# Refining a minibinder against a Fur family regulator

The target is a Fur family transcriptional regulator from Alphaproteobacteria, possibly a single domain of it.

Target sequence: MKQVGFAQHDHDACIARAMASAEAYCADNQLRFTPARRRVLEILLEEHRALGAYEVLERLKQEGRGSQPPVAYRCLDFLVTHGFVHRIERLNAFIACLQPHANHFPAFLICRVCDSVAETTSSPSKGLLGSAAKAAGFVIEQTVVEAVGICPDCRDSGVPS

Starting binder: SEFDIDDEELEEVIEILIEKGAVDATVYIRLSDGSTLIIKVYINPDDGDIYFDITIYEKPRKN

Computed backbone of the complex, before any changes:
């Protein structure tokens, strides 16, 4: 039995759904989803890997948007703050969350060979530390997991595990 | 800090490490006061033991 993770034509549909979801979330929470913020999110969704801030800026420049570095950084900060994007500390780079604000928390799998990043479709659903946080008087607002391994492409290319 | 964490409390993160063949994982937990709890989980490849490092990072105020 074969389970295909995705087909290439499904990528555009996934982006469209993610952008529509972000639009709705911003409207529901009275957040300004400016054209610059929208485009930065789109750029991050178009890639299967995390992008550094300079890569995002270069993409904006190639599109004739003339972005200044502070504008790109403020867009990234907005997207991270509101849960649309995760900053991968290991790579000093950013990746879009495909299902932000879901009832489960995202886990990102990072390939140590090629630096590709994938969001897992099977995320831990527990607020396991919720008991400890509640006992200390805190509410958990967000949980994100980063895990480092070897992606299927690198493993199938003969890279030792 | 008052966080007392053991293997059982991070069971699903540990399962991700083992099941996906990862060598380490980092859990980022944002708390209601704006601070972030960072838990680094490792598997020592020599003995297979699991280790935890816990850090609390307070977010600076923006202005």
């Amino acid at each position: 039995m074969k389970q295909v993770g995705f087909a290439q034509h499904d990528h555009d549909a996934c982006i469209a759904r993610a952008m529509a979801s972000a639009e709705a979330y911003c409207a529901d929470n009275q957040l300004r989803f400016t054209p610059a913020r929208r485009r930065v999110l789109e750029i991050l969704l178009e890639e299967h890997r995390a992008l550094g801030a300079y890569e995002v800026l270069e993409r904006l420049k190639q599109e004739g948007r003339g972005s200044q570095p502070p504008v790109a950084y403020r867009c990234l900060d907005f997207l991270v703050t509101h849960g649309f994007v995760h900053r991968i500390e290991r790579l000093n780079a950013f990746i879009a969350c495909l299902q932000p604000h879901a009832n489960h928390f995202p886990a990102f799998l990072i390939c140590r060979v090629c630096d590709s990043v994938a969001e897992t479709t099977s995320s831990p659903s527990k607020g396991l530390l919720g008991s400890a946080a509640k006992a200390a008087g805190f509410v958990i607002e967000q949980t994100v997991v980063e895990a480092v391994g070897i992606c299927p492409d690198c493993r199938d290319s003969g890279v030792p595990s | 800090s008052e966080f007392d964490i053991d293997d059982e409390e991070l069971e699903e993160v540990i399962e991700i490490l083992i099941e996906k063949g990862a060598v380490d994982a980092t859990v980022y937990i944002r708390l209601s006061d704006g601070s972030t709890l960072i838990i680094k989980v490792y598997i020592n490849p020599d003995d297979g033991d699991i280790y935890f490092d816990i850090t609390i990072y307070e977010k600076p105020r923006k202005n």

Nothing here is measured: the structures are computed, and each outcome rests on a prediction model's assessment of the interface.

Residues numbered up to 63 belong to the binder, and those cited from 80 upward belong to the target. The binder's first strand lies alongside the target strand running from Glu141 to Gly149, joined to it by backbone hydrogen bonds. The binder's helix rests against the target loop containing Pro124 and Leu129, while Phe3 and Leu31 touch the target's Phe138. Each step mutates the incumbent, the best design so far.

## Step 1: Glutamate in place of Val23, lysine in place of Arg30

Once these mutations are introduced, the predicted interaction strengthens. Both positions keep their backbone bonds along the first strand. Valine leaned on the target's Val148, whereas glutamate forms a salt bridge with Arg112. Lysine gives up arginine's hydrogen bond to Thr81 and its contact with the Gln142 side chain. The new charge pair is the likelier benefit, and this design becomes the incumbent.

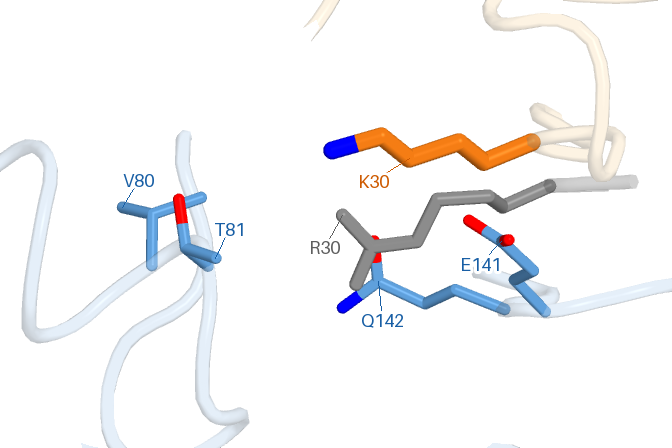
Lysine in place of Arg30 near Thr81, Glu141 and Gln142, with the old side chain gray, the new one orange and target residues blue. Only one of the repeated predictions is pictured each time, with dashes for its possible hydrogen bonds; only those that persist from model to model count as bonds in the text.

## Step 2: Leucine in place of Phe3 and Ala22, lysine in place of Ala25

This change is predicted to hurt binding badly, and the incumbent stays. Phe3 rested on the target's Phe138, and both alanines on Ala147. The variant cannot be placed reliably, so crowding near Ala147 is only a possible explanation.

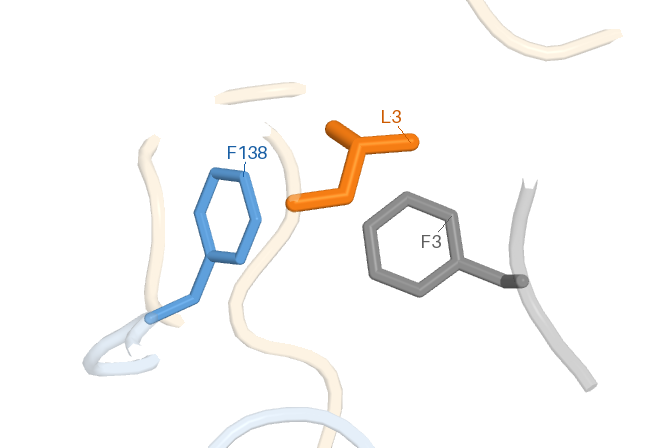
Leucine in place of Phe3 beside Phe138, overlaid on the incumbent's pose.

## Step 3: Serine in place of Asp4, alanine in place of Glu8, leucine in place of Ala25

Once these mutations are made, the modelled interaction is undermined, and they are dropped. No dependable pose emerges. Asp4 and Glu8 had little or no target contact, so suspicion falls on the larger side chain at strand position 25, facing the target's Ala147.

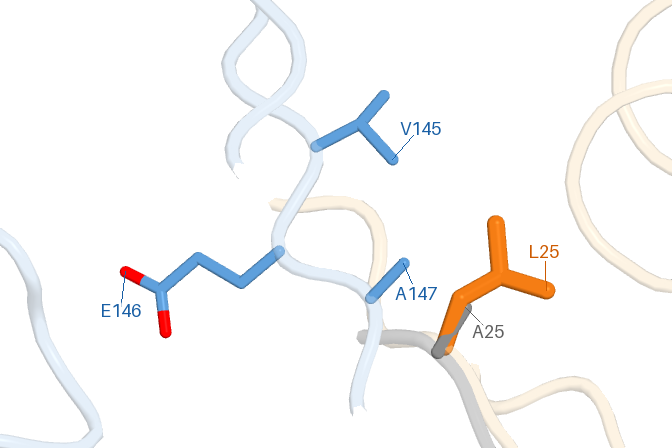
Leucine in place of Ala25, with Val145, Glu146 and Ala147.

## Step 4: Aspartate in place of Glu23, leucine in place of Ala25

With this pair introduced, the predicted interaction weakens sharply, so the incumbent stands. The pose is again uncertain. The shorter aspartate may struggle to reach the target's Arg112, though leucine at 25 could be enough to explain the loss.

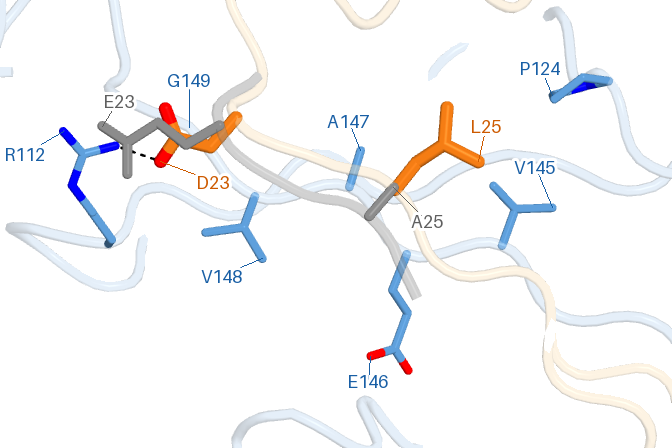
Aspartate in place of Glu23 and leucine in place of Ala25, with Arg112 and Val145 through Gly149.

## Step 5: Glutamine in place of Glu9, glycine in place of Ala22, leucine in place of Tyr28

The change is expected to hurt binding greatly and is discarded. In the incumbent, Glu9 hydrogen-bonds to the target's Ser131, Ala22 touches Ala147, and Tyr28 lies against Glu89 and Glu146. Without a trustworthy pose, the loss cannot be traced to any one site.

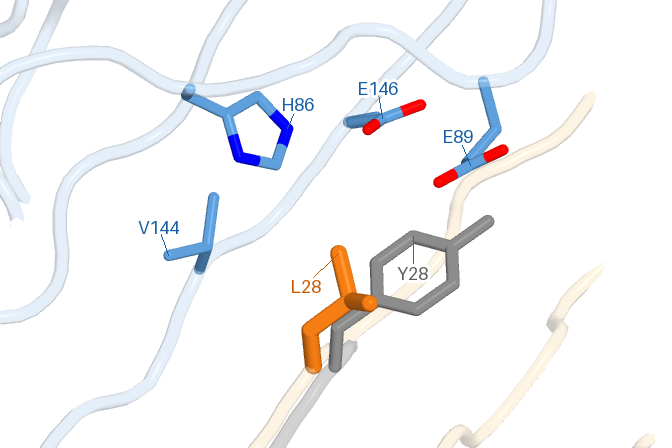
Leucine in place of Tyr28, with His86, Glu89, Val144 and Glu146.

## Step 6: Phenylalanine in place of Val13 and Leu37, arginine in place of Tyr28

Once these are made, the computed interaction is undermined, and the incumbent remains. Phe13 reaches from the helix to the target's Phe105, Ala107 and Pro124, well beyond valine's light touch. However, Arg28 loses tyrosine's contact with Glu146, and positions 5, 9 and 37 all leave Leu129. Added bulk may trade one set of contacts for another.

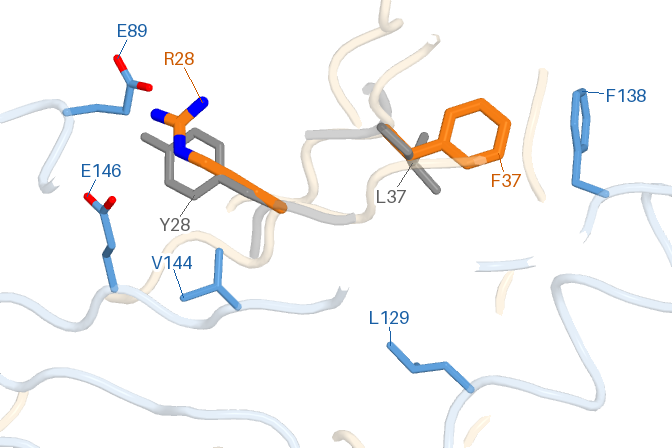
Arginine in place of Tyr28 and phenylalanine in place of Leu37, with Glu89, Leu129, Phe138 and Glu146.

## Step 7: Methionine in place of Glu9, histidine in place of Ser32

Once these mutations are introduced, the predicted interaction weakens, so neither is kept. Methionine still touches the target's Leu129 but cannot replace glutamate's hydrogen bond to Ser131. Histidine bonds to Glu141 but gives up serine's side-chain bond to the Val139 backbone. Ile5 and Ile39 also slip off Leu129.

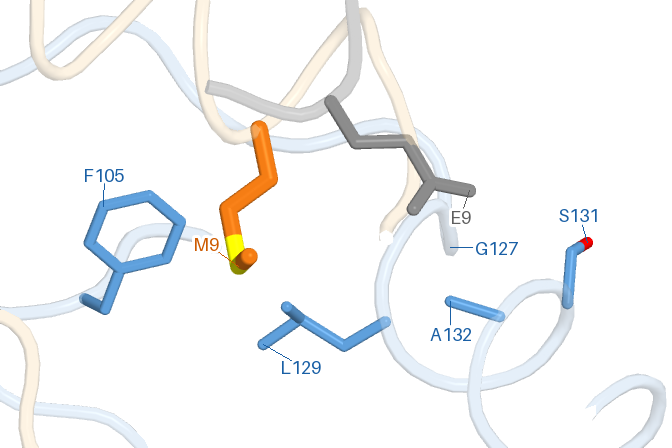
Methionine in place of Glu9, with Leu129, Ser131 and Ala132.

## Step 8: Asparagine in place of Thr26, serine in place of Val27

This change is predicted to hurt binding severely and is set aside. Thr26 paired with the backbone of the target's Glu146, and Val27 covered Val145. The variant's placement is uncertain, but removing β-branched residues, which favor strands, may loosen the pairing.

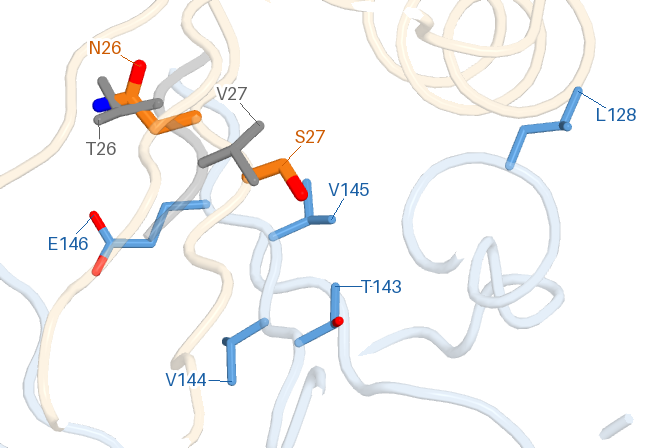
Asparagine in place of Thr26 and serine in place of Val27, beside Thr143 through Glu146.

## Step 9: Valine in place of Ile16, asparagine in place of Ala22, alanine in place of Tyr28

With these made, the modelled interaction is heavily undermined, and the incumbent holds. No convincing pose results. Ile16 only grazed the target and Ala22 sat on Ala147; losing the ring over Glu89 and Glu146 is one plausible cause.

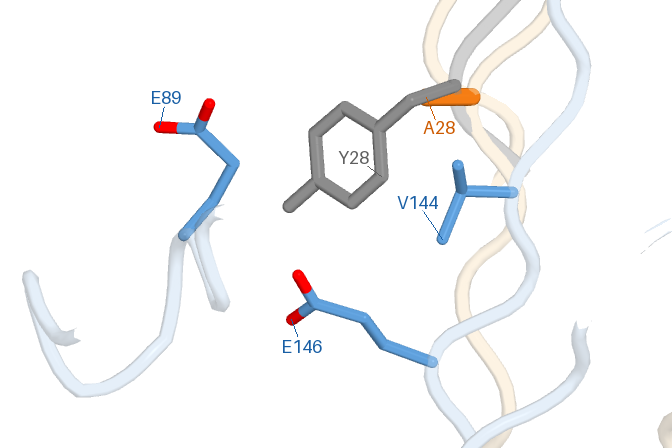
Alanine in place of Tyr28 near Glu89, Val144 and Glu146, overlaid on the incumbent's pose.

## Step 10: Arginine in place of Asp7 and Tyr57, phenylalanine in place of Tyr28

Once these are introduced, the predicted interaction strengthens, giving a new incumbent. Phe28 keeps tyrosine's contacts, suggesting that the hydroxyl is dispensable. Position 57 on the third strand, previously out of contact, now forms a salt bridge with the target's Glu89. Position 7 stays clear of the target. The bridge may outweigh Glu9's loss of contact with Leu129 and Ser131.

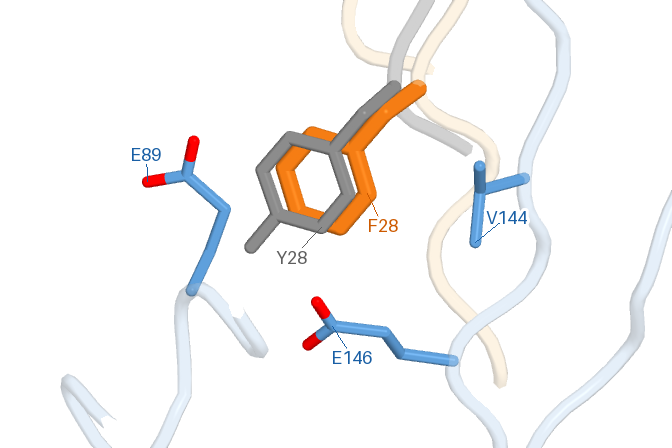
Phenylalanine in place of Tyr28, with Glu89, Val144 and Glu146.

## Step 11: Methionine in place of Lys20, glutamate in place of Phe28 and Lys30

The change is expected to hurt binding markedly and is not adopted. Lys20 lay against the target's Leu109, while positions 28 and 30 sat by Glu89, Glu146 and Glu141. There is no reliable pose, but new acids among these glutamates would probably be repelled.

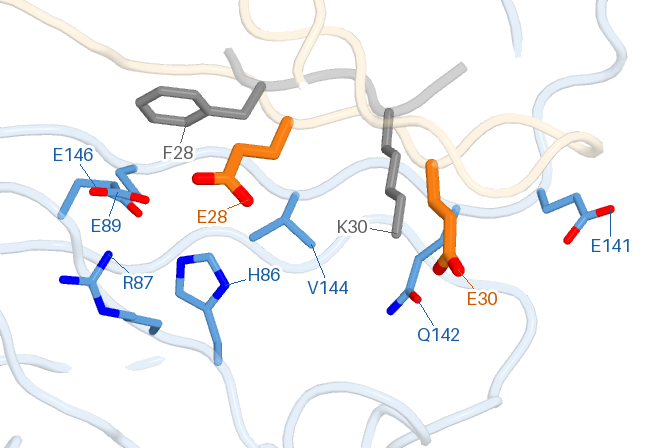
Glutamate in place of Phe28 and Lys30, with Glu89, Glu141 and Glu146.

## Step 12: Phenylalanine in place of Ile16, glutamate in place of Asp24, asparagine in place of Ser32

Once these are made, the computed interaction is strengthened, and all three carry forward. Where isoleucine only brushed the target, Phe16 settles against Ser123, Pro124 and Val145. Glu24, longer than aspartate, gains a salt bridge with Arg90. Asn32 preserves serine's bonds to Val139 and also touches Glu141. Elsewhere, Glu9 and Glu12 gain hydrogen bonds to the target backbone, so the credit cannot be divided.

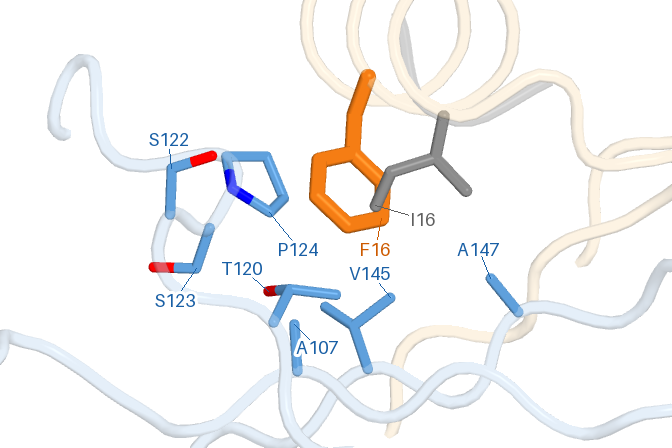
Phenylalanine in place of Ile16, with Ala107, Ser123, Pro124 and Val145.

## Step 13: Valine in place of Ala22, phenylalanine in place of Glu24, tyrosine in place of Thr26

With these introduced, the predicted interaction weakens greatly, leaving the incumbent unchanged. Val22 sits more fully on the target's Ala147 and Val148, and the strand stays paired at 24 and 26. Yet Phe24 forfeits the Arg90 salt bridge, and Glu9 and Glu12 lose their new bonds. Extra nonpolar contact apparently does not compensate.

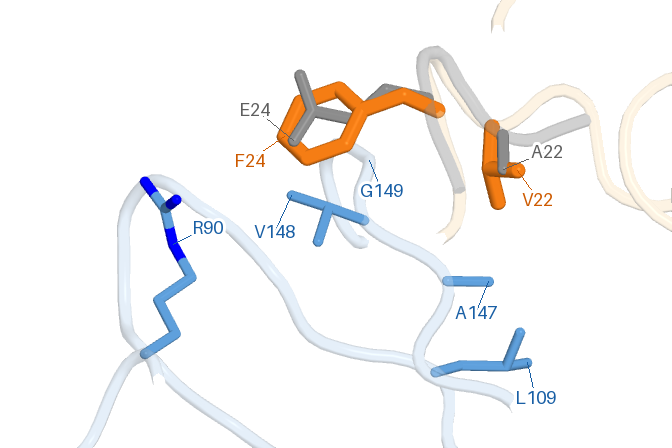
Phenylalanine in place of Glu24 and valine in place of Ala22, with Arg90, Ala147 and Val148.

## Step 14: Leucine in place of Val13 and Ile29, methionine in place of Gly21

This change is predicted to help binding, and the variant becomes the incumbent. Strand residue Leu29 keeps isoleucine's contact with the target's Ile140 and adds Gly130 and Thr143. Leu13 touches only lightly, as valine did, and position 21 stays out of contact. Glu12 gains backbone partners at Gly127 and Leu129, suggesting a snugger fit against that loop.

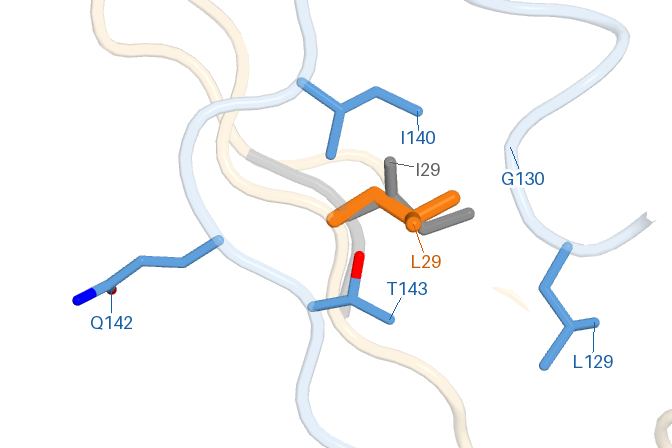
Leucine in place of Ile29, with Gly130, Ile140 and Thr143.

## Step 15: Phenylalanine in place of Ile5, methionine in place of Glu12, glutamate in place of Asn32

Once these are made, the modelled interaction is severely undermined, so they are discarded. Phe5 adds contact with the target's Leu129. But Glu12 hydrogen-bonded along the backbone from Ser125 to Leu129, which methionine merely skims. Glu32 loses a bond to Val139 and brings negative charge close to Glu141. Either cost could matter.

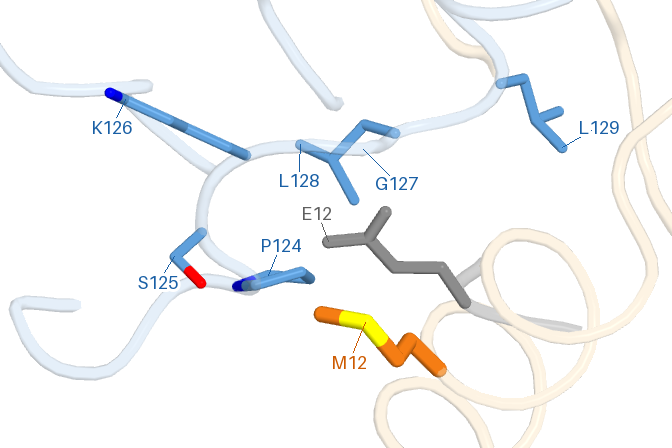
Methionine in place of Glu12, with the loop from Pro124 to Leu129.

## Step 16: Leucine in place of Phe16 and Lys30

With this pair introduced, the predicted interaction weakens steeply, and the incumbent stays. Phe16 spanned the target's Ala107, Thr120, Ser123, Pro124 and Val145; leucine only grazes Val145. Leu30 keeps the strand pairing but removes a positive charge near Glu141, and Phe3 leaves Phe138. The vacated ring site seems the larger loss.

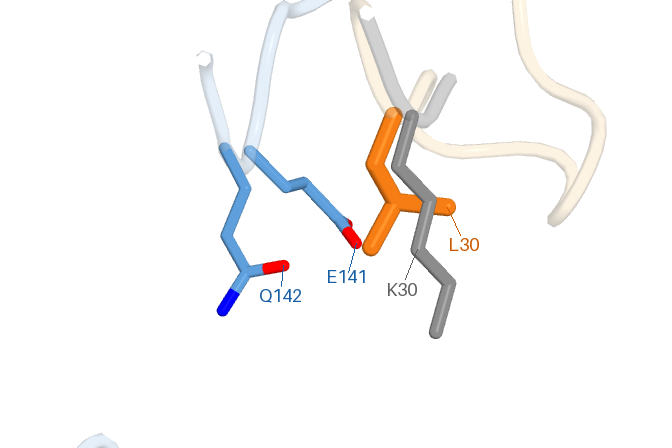
Leucine in place of Lys30, with Glu141 and Gln142.

## Step 17: Methionine in place of Glu9, alanine in place of Glu19, isoleucine in place of Glu24

The change is expected to hurt binding badly and is dropped. Glu19 hardly met the target, but Glu9 bonded to the backbone from Gly130 to Ala132, and Glu24 paired with Arg90. The pose is unresolved, though nonpolar side chains can reproduce neither interaction.

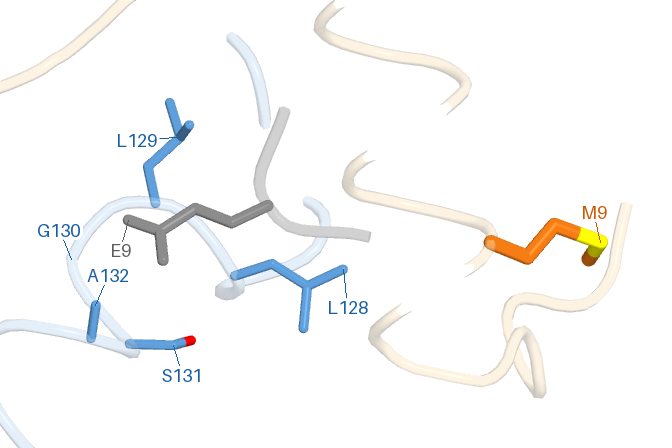
Methionine in place of Glu9 beside Leu128 through Ala132, overlaid on the incumbent's pose.

## What the target wants from a binder

The best design comes from step 14 and also carries the mutations of steps 1, 10 and 12. Its interface is confidently modelled, and its predicted binding is far better than the starting design's.

Final binder: SEFDIDREELEELIEFLIEKMAEEATVFLKLNDGSTLIIKVYINPDDGDIYFDITIREKPRKN

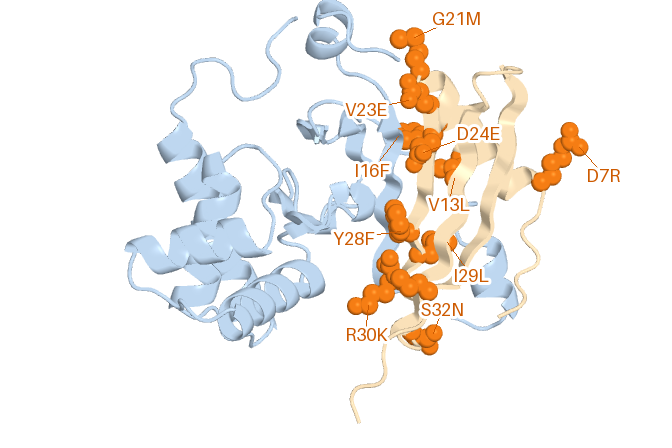
The final complex, with the target pale blue, the binder pale orange and side chains that differ from the start as orange spheres.

Because mutations always came in groups, preferences at single positions are inferences. The predictions favor a binder strand paired with the target's from position 23 to 32, with alanine at 25, β-branched residues at 26 and 27, an aromatic ring at 28 and leucine at 29. Asparagine or serine at 32 can bond to the target's Val139.

On the helix, they favor phenylalanine at 16 against the target's Pro124 and Val145, and glutamates at 9 and 12 to accept hydrogen bonds from the backbone between Ser125 and Ala132. Charges should complement the target: Glu23 with Arg112, Glu24 with Arg90, and Arg57 with Glu89.

The predictions disfavor larger side chains at 25, acids at 28, 30 or 32, and nonpolar replacements for the glutamates at 9, 12 and 24. Every variant that altered Ala22 also fared worse, so it is best left alone.